Q: What is the target?

A: It is a bacterial DUF4180 domain-containing protein, possibly one domain of it. The site is a largely helical surface with neighbouring loops and strands.

Q: Here is the target: MEVVERNGKAIALFDTSTRVEQASDMLDLMATAWYQGHCIGMVMDKDSLPKDFFTLSSGIAGEILQKFSNYQFKIAIVGDFSSYVSKSLQSFIYECNKGNSVFFVPTVEEGLDRLAR

And the starting antibody Fv: VH: QVQLVQSGAEVKKPGASVKVSCKASGYTLEMDYFHWVRQAPGQGLEWMGRILIVTGKTKYAPRLQDRVTMTRDTSTSTVYMELSSLRSEDTAVYYCARSVFPDAEDYYWGQGTTVTVSS VL: DVVMTQSPLSLPVTLGQPASISCKSSQSLSRLGRDIFLNWFQQRPGQSPRRLIYEASNRASGVPDRFSGSGSGTDFTLKISRVEAEDVGVYYCMQYLESLLTFGQGTRLEIK

The predicted pose of the binder on its target:
Amino acid sequence: MEVVERNGKAIALFDTSTRVEQASDMLDLMATAWYQGHCIGMVMDKDSLPKDFFTLSSGIAGEILQKFSNYQFKIAIVGDFSSYVSKSLQSFIYECNKGNSVFFVPTVEEGLDRLAR
Amino acid sequence: QVQLVQSGAEVKKPGASVKVSCKASGYTLEMDYFHWVRQAPGQGLEWMGRILIVTGKTKYAPRLQDRVTMTRDTSTSTVYMELSSLRSEDTAVYYCARSVFPDAEDYYWGQGTTVTVSS
Amino acid sequence: DVVMTQSPLSLPVTLGQPASISCKSSQSLSRLGRDIFLNWFQQRPGQSPRRLIYEASNRASGVPDRFSGSGSGTDFTLKISRVEAEDVGVYYCMQYLESLLTFGQGTRLEIK
């Protein structure tokens, strides 16, 4: 885990070796980010998430992202999302990107910019 | 208001194990760390390890790693520390201490549990 | 491992006089130039530790204003402006980087 300051805010960067299989793994990462860097958010590669995260009917995205809402913690998920054809997933990504807490972005730099606003 | 209440004093023989409990009253956030710290008679404070309540994930002091086990029961808001293969130098007061998310600077201490190891 | 070194280890003080305790860490406890992972604790005889100072300089709730903390990086100080009889006990600095705790050896404050 690396800590980056952007616009006076501490943000955790997790490398591509990071694995999240369930919501409690994300709580471990959130605790690490807060206690080690007083981070308000994190940047993560999409491939660190469970594959079923991107299958909305699995409930996995809802479970994980509810923890971010509960603790007022932000996340930017970095990757290429153009290959996903589900209309419900596309709408979910679009609505998240309009908000303040969950971002699906193509680059780490854009993720940092969105989290630091 | 948070209070930490620990189990009562223990007298053990060398080679035995001891299990100390620490119950949190009031609310406990699932993101809290609980620490165990011990103090031998006339000595300073020694950190033994920590547990993240929500996952049960632990980190132990290297000197104790082979003998200490920390667990939790989220339904009762209780954490446990078990120390095996007791020696006379393990005679100490054992404290639990809680760091609170998201205000991680707060540390609340239990009343301590005296463990005496004598032959 | 972060090593915490306190001085003095024994501090006899006359009632009403100031006291000063030094704490040094083997690595910086400052992150992002503003977050300081150092607390001070007081342990009165027969009691569990209680928090006096958090983040090097902030008094905890209920701590008298004669207690103050200062420092950053690797060098920290706890001061008592006028020692009172109830101040007898052992004082510990503690670092908590990565939620891995390390204590100084303790400073025993006594009234002479």
């Amino acid at each position: 885990m690396e800590v980056v300051e952007r616009n006076g805010k501490a943000i955790a960067l997790f490398d591509t070796s990071t694995r999240v299989e369930q919501a409690s793994d994300m709580l471990d990462l959130m605790a690490t980010a807060w206690y080690q860097g007083h981070c308000i958010g994190m940047v993560m590669d999409k491939d660190s998430l469970p594959k079923d995260f991107f299958t909305l009917s699995s409930g996995i995205a809802g479970e994980i992202l509810q923890k971010f809402s509960n603790y007022q913690f932000k996340i930017a998920i970095v990757g290429d999302f153009s290959s996903y054809v589900s209309k419900s997933l596309q709408s979910f990504i679009y609505e998240c990107n309009k908000g303040n807490s969950v971002f699906f972005v193509p680059t780490v730099e854009e993720g940092l910019d969105r989290l630091a606003r | 208001q948070v209070q930490l209440v620990q189990s009562g004093a223990e007298v053990k023989k060398p080679g035995a194990s001891v299990k100390v409990s620490c119950k949190a009253s009031g609310y406990t956030l699932e993101m809290d760390y609980f620490h165990w710290v011990r103090q031998a008679p006339g000595q300073g404070l020694e950190w033994m390890g920590r547990i993240l309540i929500v996952t049960g994930k632990t980190k132990y002091a290297p000197r104790l790693q082979d003998r200490v086990t920390m667990t939790r029961d989220t339904s009762t808001s209780t954490v446990y520390m078990e120390l095996s293969s007791l020696r006379s130098e393990d005679t100490a007061v054992y404290y639990c201490a809680r760091s609170v998310f998201p205000d991680a600077e707060d540390y609340y201490w239990g009343q301590g549990t005296t463990v005496t190891v004598s032959s | 491992d972060v090593v915490m070194t306190q001085s003095p280890l024994s501090l006899p003080v006359t009632l009403g006089q100031p006291a000063s305790i030094s704490c040094k860490s083997s690595q910086s406890l400052s992150r992002l130039g503003r977050d300081i992972f150092l607390n001070w604790f007081q342990q009165r005889p027969g009691q569990s530790p209680r928090r006096l100072i958090y983040e090097a300089s902030n008094r905890a709730s209920g701590v008298p204003d004669r207690f103050s903390g200062s420092g950053s990086g690797t060098d920290f100080t706890l001061k008592i402006s006028r020692v009172e009889a109830e101040d007898v006990g052992v004082y510990y600095c503690m670092q908590y980087l990565e939620s891995l705790l390390t204590f100084g050896q303790g400073t025993r404050l006594e009234i002479k």

How should I read what follows?

A: All structures and outcomes are computed, and none is measured. HC and LC mark the binder's heavy and light chains, each numbered sequentially. Residues without either label belong to the target.

Q: What does HC L29N do in the first round?

A: HC Leu29, in CDR-H1, has no lasting contact with the target. The variant scores far above the start and becomes the running best. HC Asn29 makes no steady contact either, but LC Arg31 now meets Val3 and LC Leu32 meets Val3 and Val4, while LC Asp35 eases off His38. The effect may be indirect, through a shifted pose.

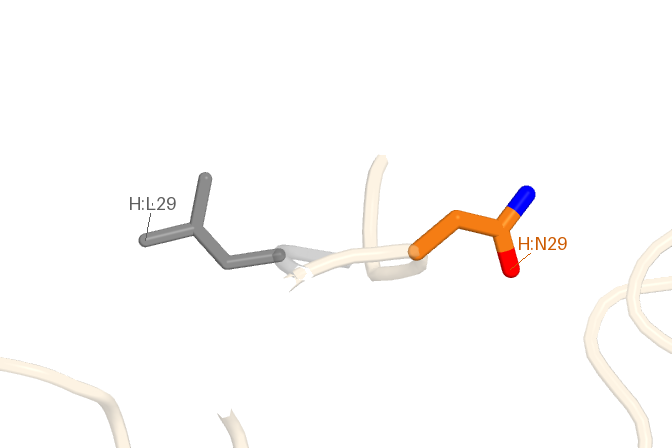
HC L29N, with the old binder laid onto the new pose, the old side chain gray and the new orange; target residues, blue in close-ups, are too distant to appear. Throughout, dashed lines are the polar contacts of just the one model drawn; only those that persist from model to model count as bonds in the text.

Q: What about LC L32I with LC R34G?

A: In CDR-L1, LC Leu32 lies against Val3, Val4, Glu5 and Ala10, and LC Arg34 hydrogen-bonds to the Gly8 backbone. Predicted binding is reduced, so neither replacement is kept. Isoleucine retains only Glu5, and glycine loses the bond. Either could be responsible.

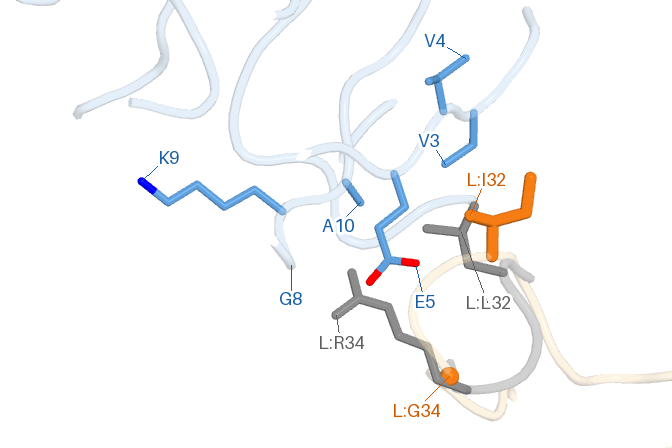
LC L32I and LC R34G, with Val3, Val4, Glu5, Gly8 and Ala10.

Q: And HC S99F?

A: HC Ser99, in CDR-H3, rests against Tyr35 and bonds to it through its own backbone. The variant is inferior by the score and is dropped. Phenylalanine keeps the bond but loses the packing, perhaps because its ring fits poorly here.

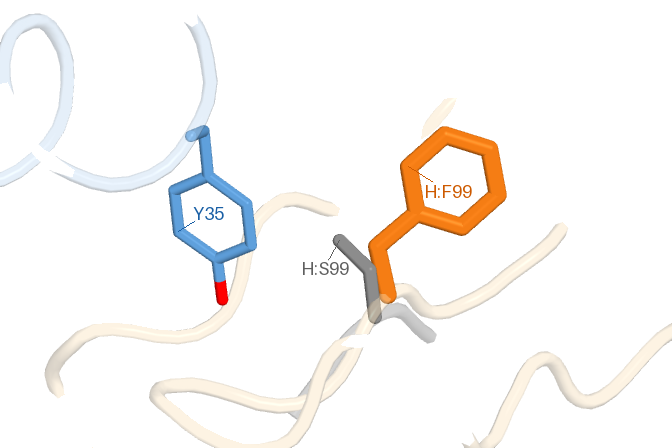
HC S99F beside Tyr35.

Q: How do LC L32P and LC G33A fare together?

A: LC Leu32 covers the patch around Val3, while LC Gly33 has no stable partner. The pair scores below the running best. The new residues only graze the target, and LC Arg31, LC Arg34 and LC Leu97 lose contacts. A stiffer loop may be the cause.

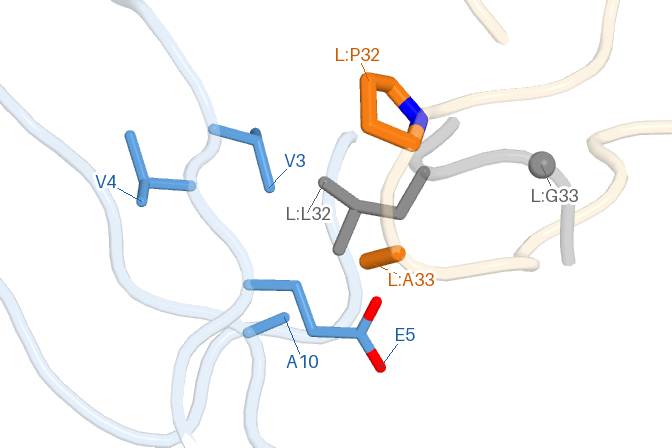
LC L32P and LC G33A, with Val3, Val4, Glu5 and Ala10.

Q: What happens with LC D35H?

A: LC Asp35, in CDR-L1, brushes Gly37 and His38. This design is less likely to bind, by the model. Histidine settles against His38, but the LC Leu97 backbone loses its hydrogen bond to Gln36, which may outweigh the added packing.

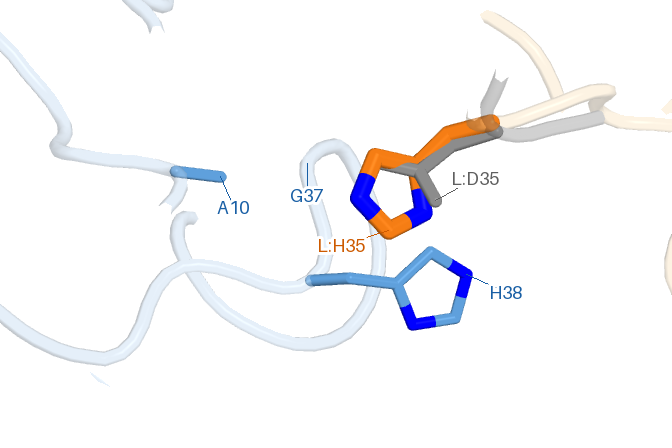
LC D35H near Ala10, Gly37 and His38.

Q: What of HC P102Q with LC L32P?

A: HC Pro102, in CDR-H3, leans on Trp34, and LC Leu32 still covers the Val3 patch. Predicted binding is improved, and both replacements join HC L29N in the running best. Glutamine keeps the Trp34 contact and hydrogen-bonds to the Tyr71 backbone, which proline's side chain cannot do. LC Pro32 only skims Val3 and Glu5. Elsewhere, HC Tyr33 gains a backbone bond to Tyr35 and LC Asp35 bonds to His38, while LC Arg34 releases Gly8. Glutamine's bond is a plausible contributor, but neither replacement is tested alone.

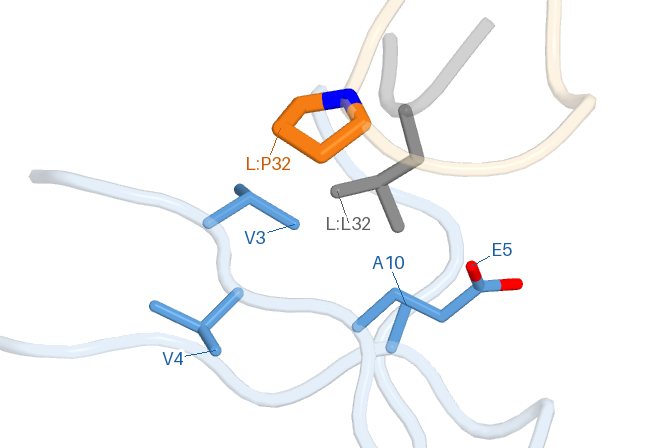
LC L32P, with Val3, Val4, Glu5 and Ala10.

Q: And HC S99F combined with HC D103S?

A: HC Ser99 has its backbone bond to Tyr35, and HC Asp103 just reaches Trp34. Predicted binding is essentially unchanged, so the running best stands. Both contacts persist. Phenylalanine's earlier penalty may therefore depend on its surroundings, or be offset here.

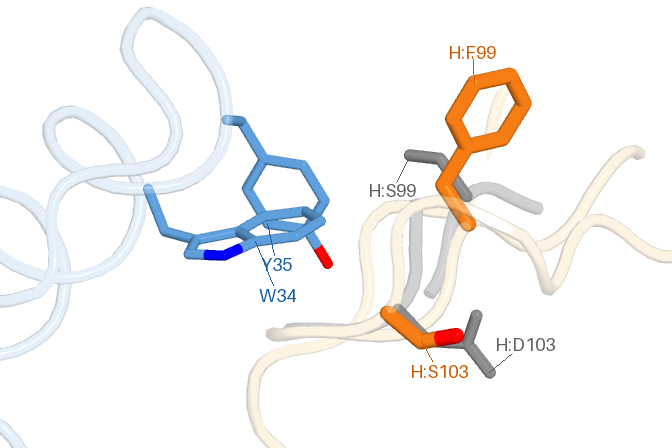
HC S99F and HC D103S beside Trp34 and Tyr35.

Q: What does HC T28V do?

A: HC Thr28, in CDR-H1, has no steady hold on the target. The variant scores about level with the running best. Valine has none either, which probably explains the tie.

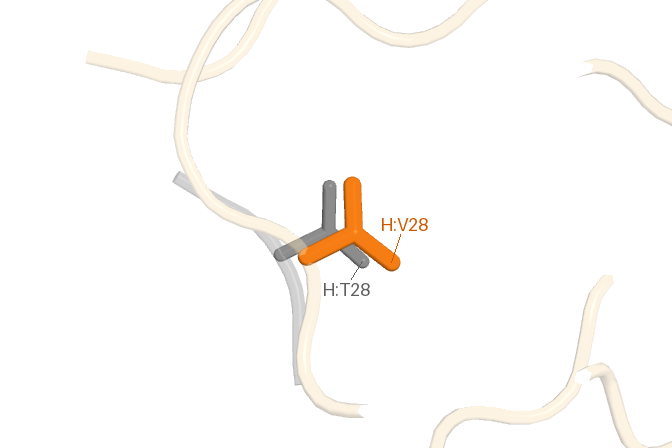
HC T28V, with no target residue near enough to draw.

Q: How about LC P32I?

A: LC Pro32 lightly touches Val3 and Glu5. The design is about as likely to bind, by the model, and proline stays. Isoleucine fits against Val3, Val4, Glu5 and Ala10, so covering this patch more fully seems to add little.

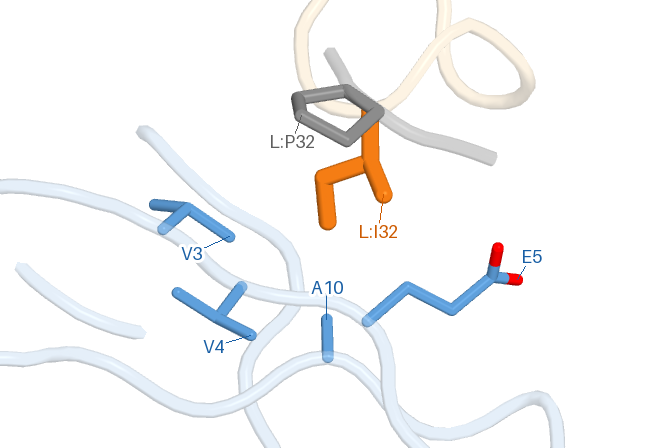
LC P32I, with Val3, Val4, Glu5 and Ala10.

Q: And HC E30L?

A: HC Glu30, in CDR-H1, lies against Tyr71 and hydrogen-bonds to it. The score hardly moves. Leucine only grazes Tyr71, and HC Phe101 loses its packing there, but HC Gln102 gains a bond to the Gln72 backbone and new packing appears elsewhere. These shifts may cancel.

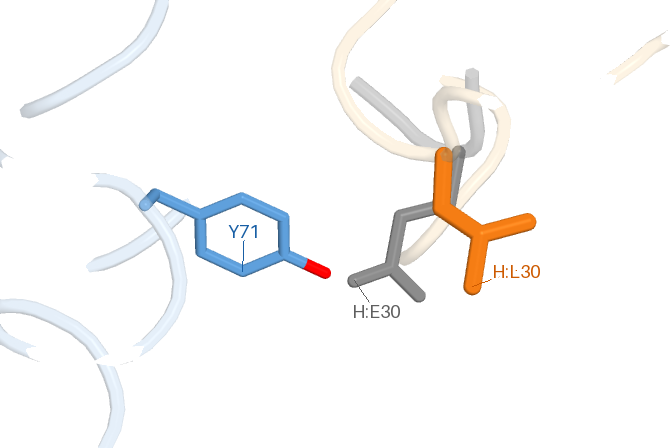
HC E30L beside Tyr71.

Q: What comes of HC D103S with LC S99D?

A: HC Asp103 skims Trp34, and LC Ser99, in CDR-L3, skims Gln36. Predicted binding stays about the same. The new serine remains marginal, while the new aspartate sits more closely against Gln36. Both positions appear peripheral.

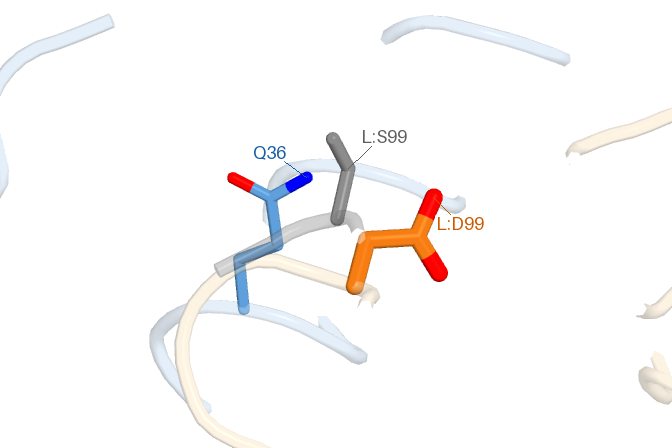
LC S99D beside Gln36.

Q: And HC V100P with LC D35H?

A: HC Val100, in CDR-H3, brushes Trp34 and Tyr35, and LC Asp35 hydrogen-bonds to His38. The pair is neither superior nor inferior by the score. Proline keeps the light contacts, and histidine trades the bond for packing. HC Lys57 gains a salt bridge to Asp28 while LC Arg31 loses contacts, possibly an even exchange.

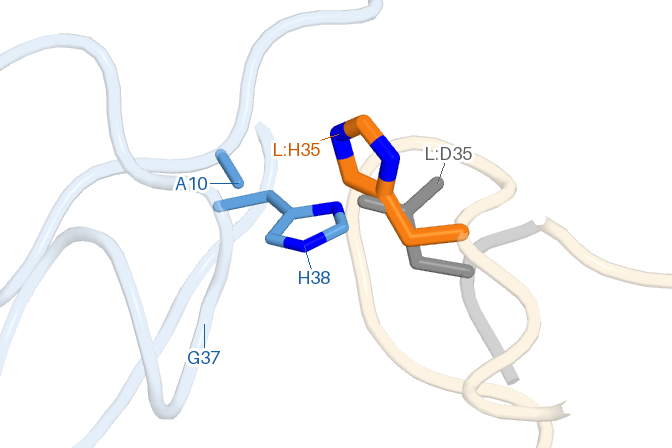
LC D35H, with Ala10, Gly37 and His38.

Q: What about HC T55Q with HC Q102Y?

A: HC Thr55, in CDR-H2, rests on Ser24 and Leu27. HC Gln102 contacts Trp34 and bonds to the Tyr71 backbone. The pair is predicted to destabilize the complex greatly and is discarded. HC Gln55 keeps only Ser24, and HC Tyr102 keeps Trp34 without the bond. Losing that bond may matter, as may losing threonine's compact fit on Leu27, but this round cannot separate them.

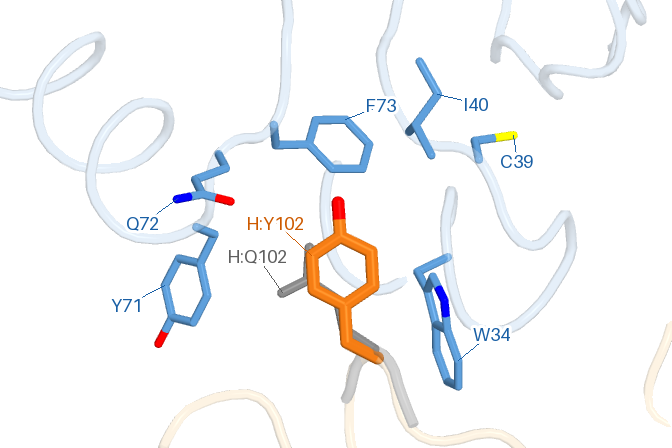
HC Q102Y among Trp34, Tyr71, Gln72 and Phe73.

Q: How does LC G33A do alone?

A: LC Gly33 just reaches Glu5. The result is roughly a tie by the score, so glycine stays. Alanine's methyl meets Glu5 and Ala10, and HC Lys57 forms a salt bridge with Asp28, apparently to little effect.

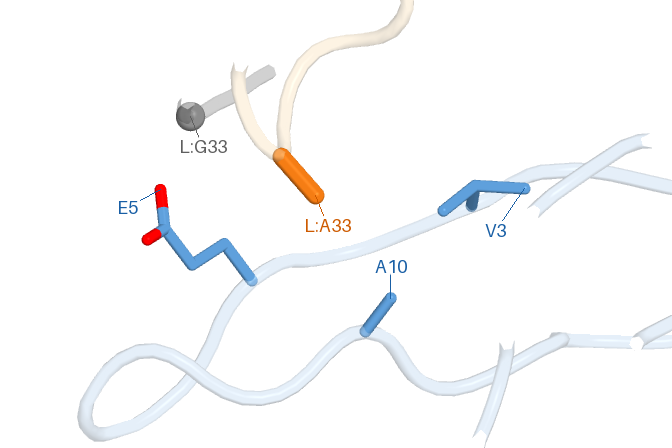
LC G33A near Val3, Glu5 and Ala10.

Q: And HC K57S with LC S99D?

A: HC Lys57, in CDR-H2, lies against Asp28, and LC Ser99 brushes Gln36. Predicted binding is about unchanged. The shorter serine scarcely reaches Asp28, aspartate presses on Gln36, and LC Arg31 loses contacts. A positive charge opposite Asp28 seems dispensable, at least in this pairing.

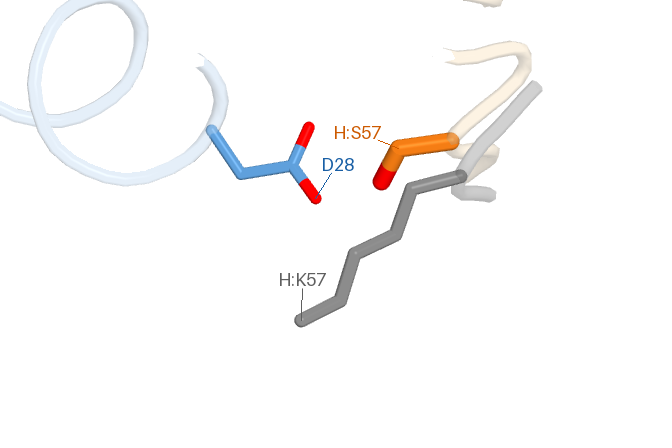
HC K57S beside Asp28.

Q: What does HC F101M do?

A: HC Phe101, in CDR-H3, sits among Met30, Trp34, Tyr35 and Tyr71, with a backbone bond to Tyr35. The variant scores far below the running best. Methionine keeps all those contacts, though HC Tyr33 loses its backbone bond to Tyr35. A rigid, flat ring probably fits these aromatic neighbours better than a flexible chain does.

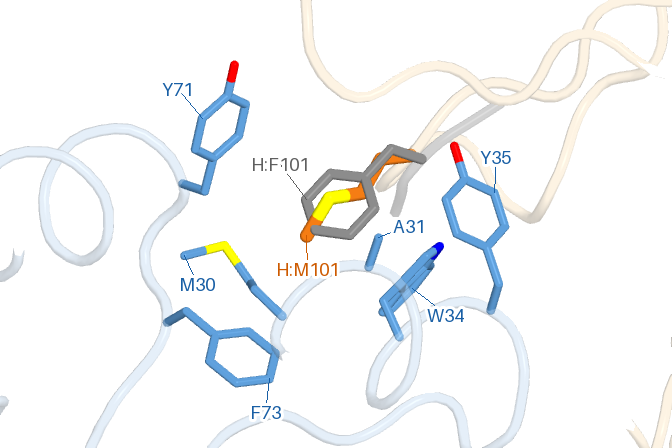
HC F101M among Met30, Trp34, Tyr35 and Tyr71.

Q: And LC A56G?

A: LC Ala56, in CDR-L2, has no lasting target contact. The replacement is predicted neither to stabilize nor to destabilize the complex appreciably. Glycine also lacks a partner, so the methyl seems unimportant.

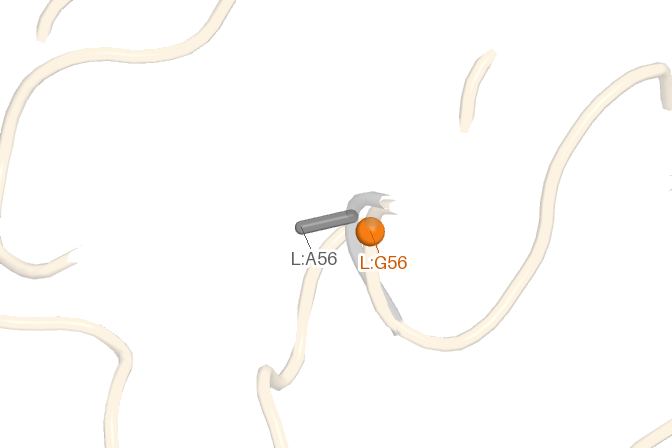
LC A56G, with no target residue close enough to show.

Q: Which design is best overall?

A: The one from round six, carrying HC L29N, HC P102Q and LC L32P. It scores far above the start, and its interface is predicted with confidence.

Its sequence is: VH: QVQLVQSGAEVKKPGASVKVSCKASGYTNEMDYFHWVRQAPGQGLEWMGRILIVTGKTKYAPRLQDRVTMTRDTSTSTVYMELSSLRSEDTAVYYCARSVFQDAEDYYWGQGTTVTVSS VL: DVVMTQSPLSLPVTLGQPASISCKSSQSLSRPGRDIFLNWFQQRPGQSPRRLIYEASNRASGVPDRFSGSGSGTDFTLKISRVEAEDVGVYYCMQYLESLLTFGQGTRLEIK

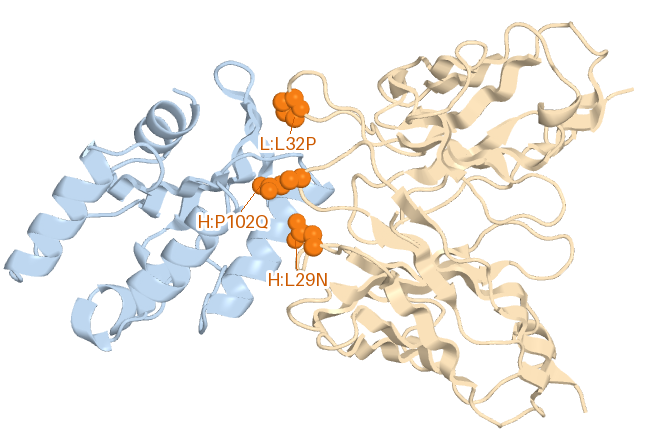
The final complex, with the target pale blue, the binder pale orange and side chains that differ from the start as orange spheres.

Q: What does this target want from a binder?

A: The predictions favor an aromatic ring at HC 101, set among Met30, Trp34, Tyr35 and Tyr71. HC Met31, HC Tyr33, HC Leu52 and HC Val54 add largely hydrophobic cover along the helix, and LC Arg31, LC Phe37, LC Glu55 and LC Leu97 hold the stretch from Gln36 to His38, though none of these is varied. Binder backbone hydrogen bonds converge on Tyr35.

The predictions also favor asparagine over leucine at HC 29, and a hydrogen-bonding glutamine at HC 102 alongside a compact threonine at HC 55. They argue most strongly against HC F101M and against HC T55Q paired with HC Q102Y. Bulk at HC 99 and histidine at LC 35 are neutral at best, and extra packing around Val3 and Glu5 brings no clear predicted gain by itself.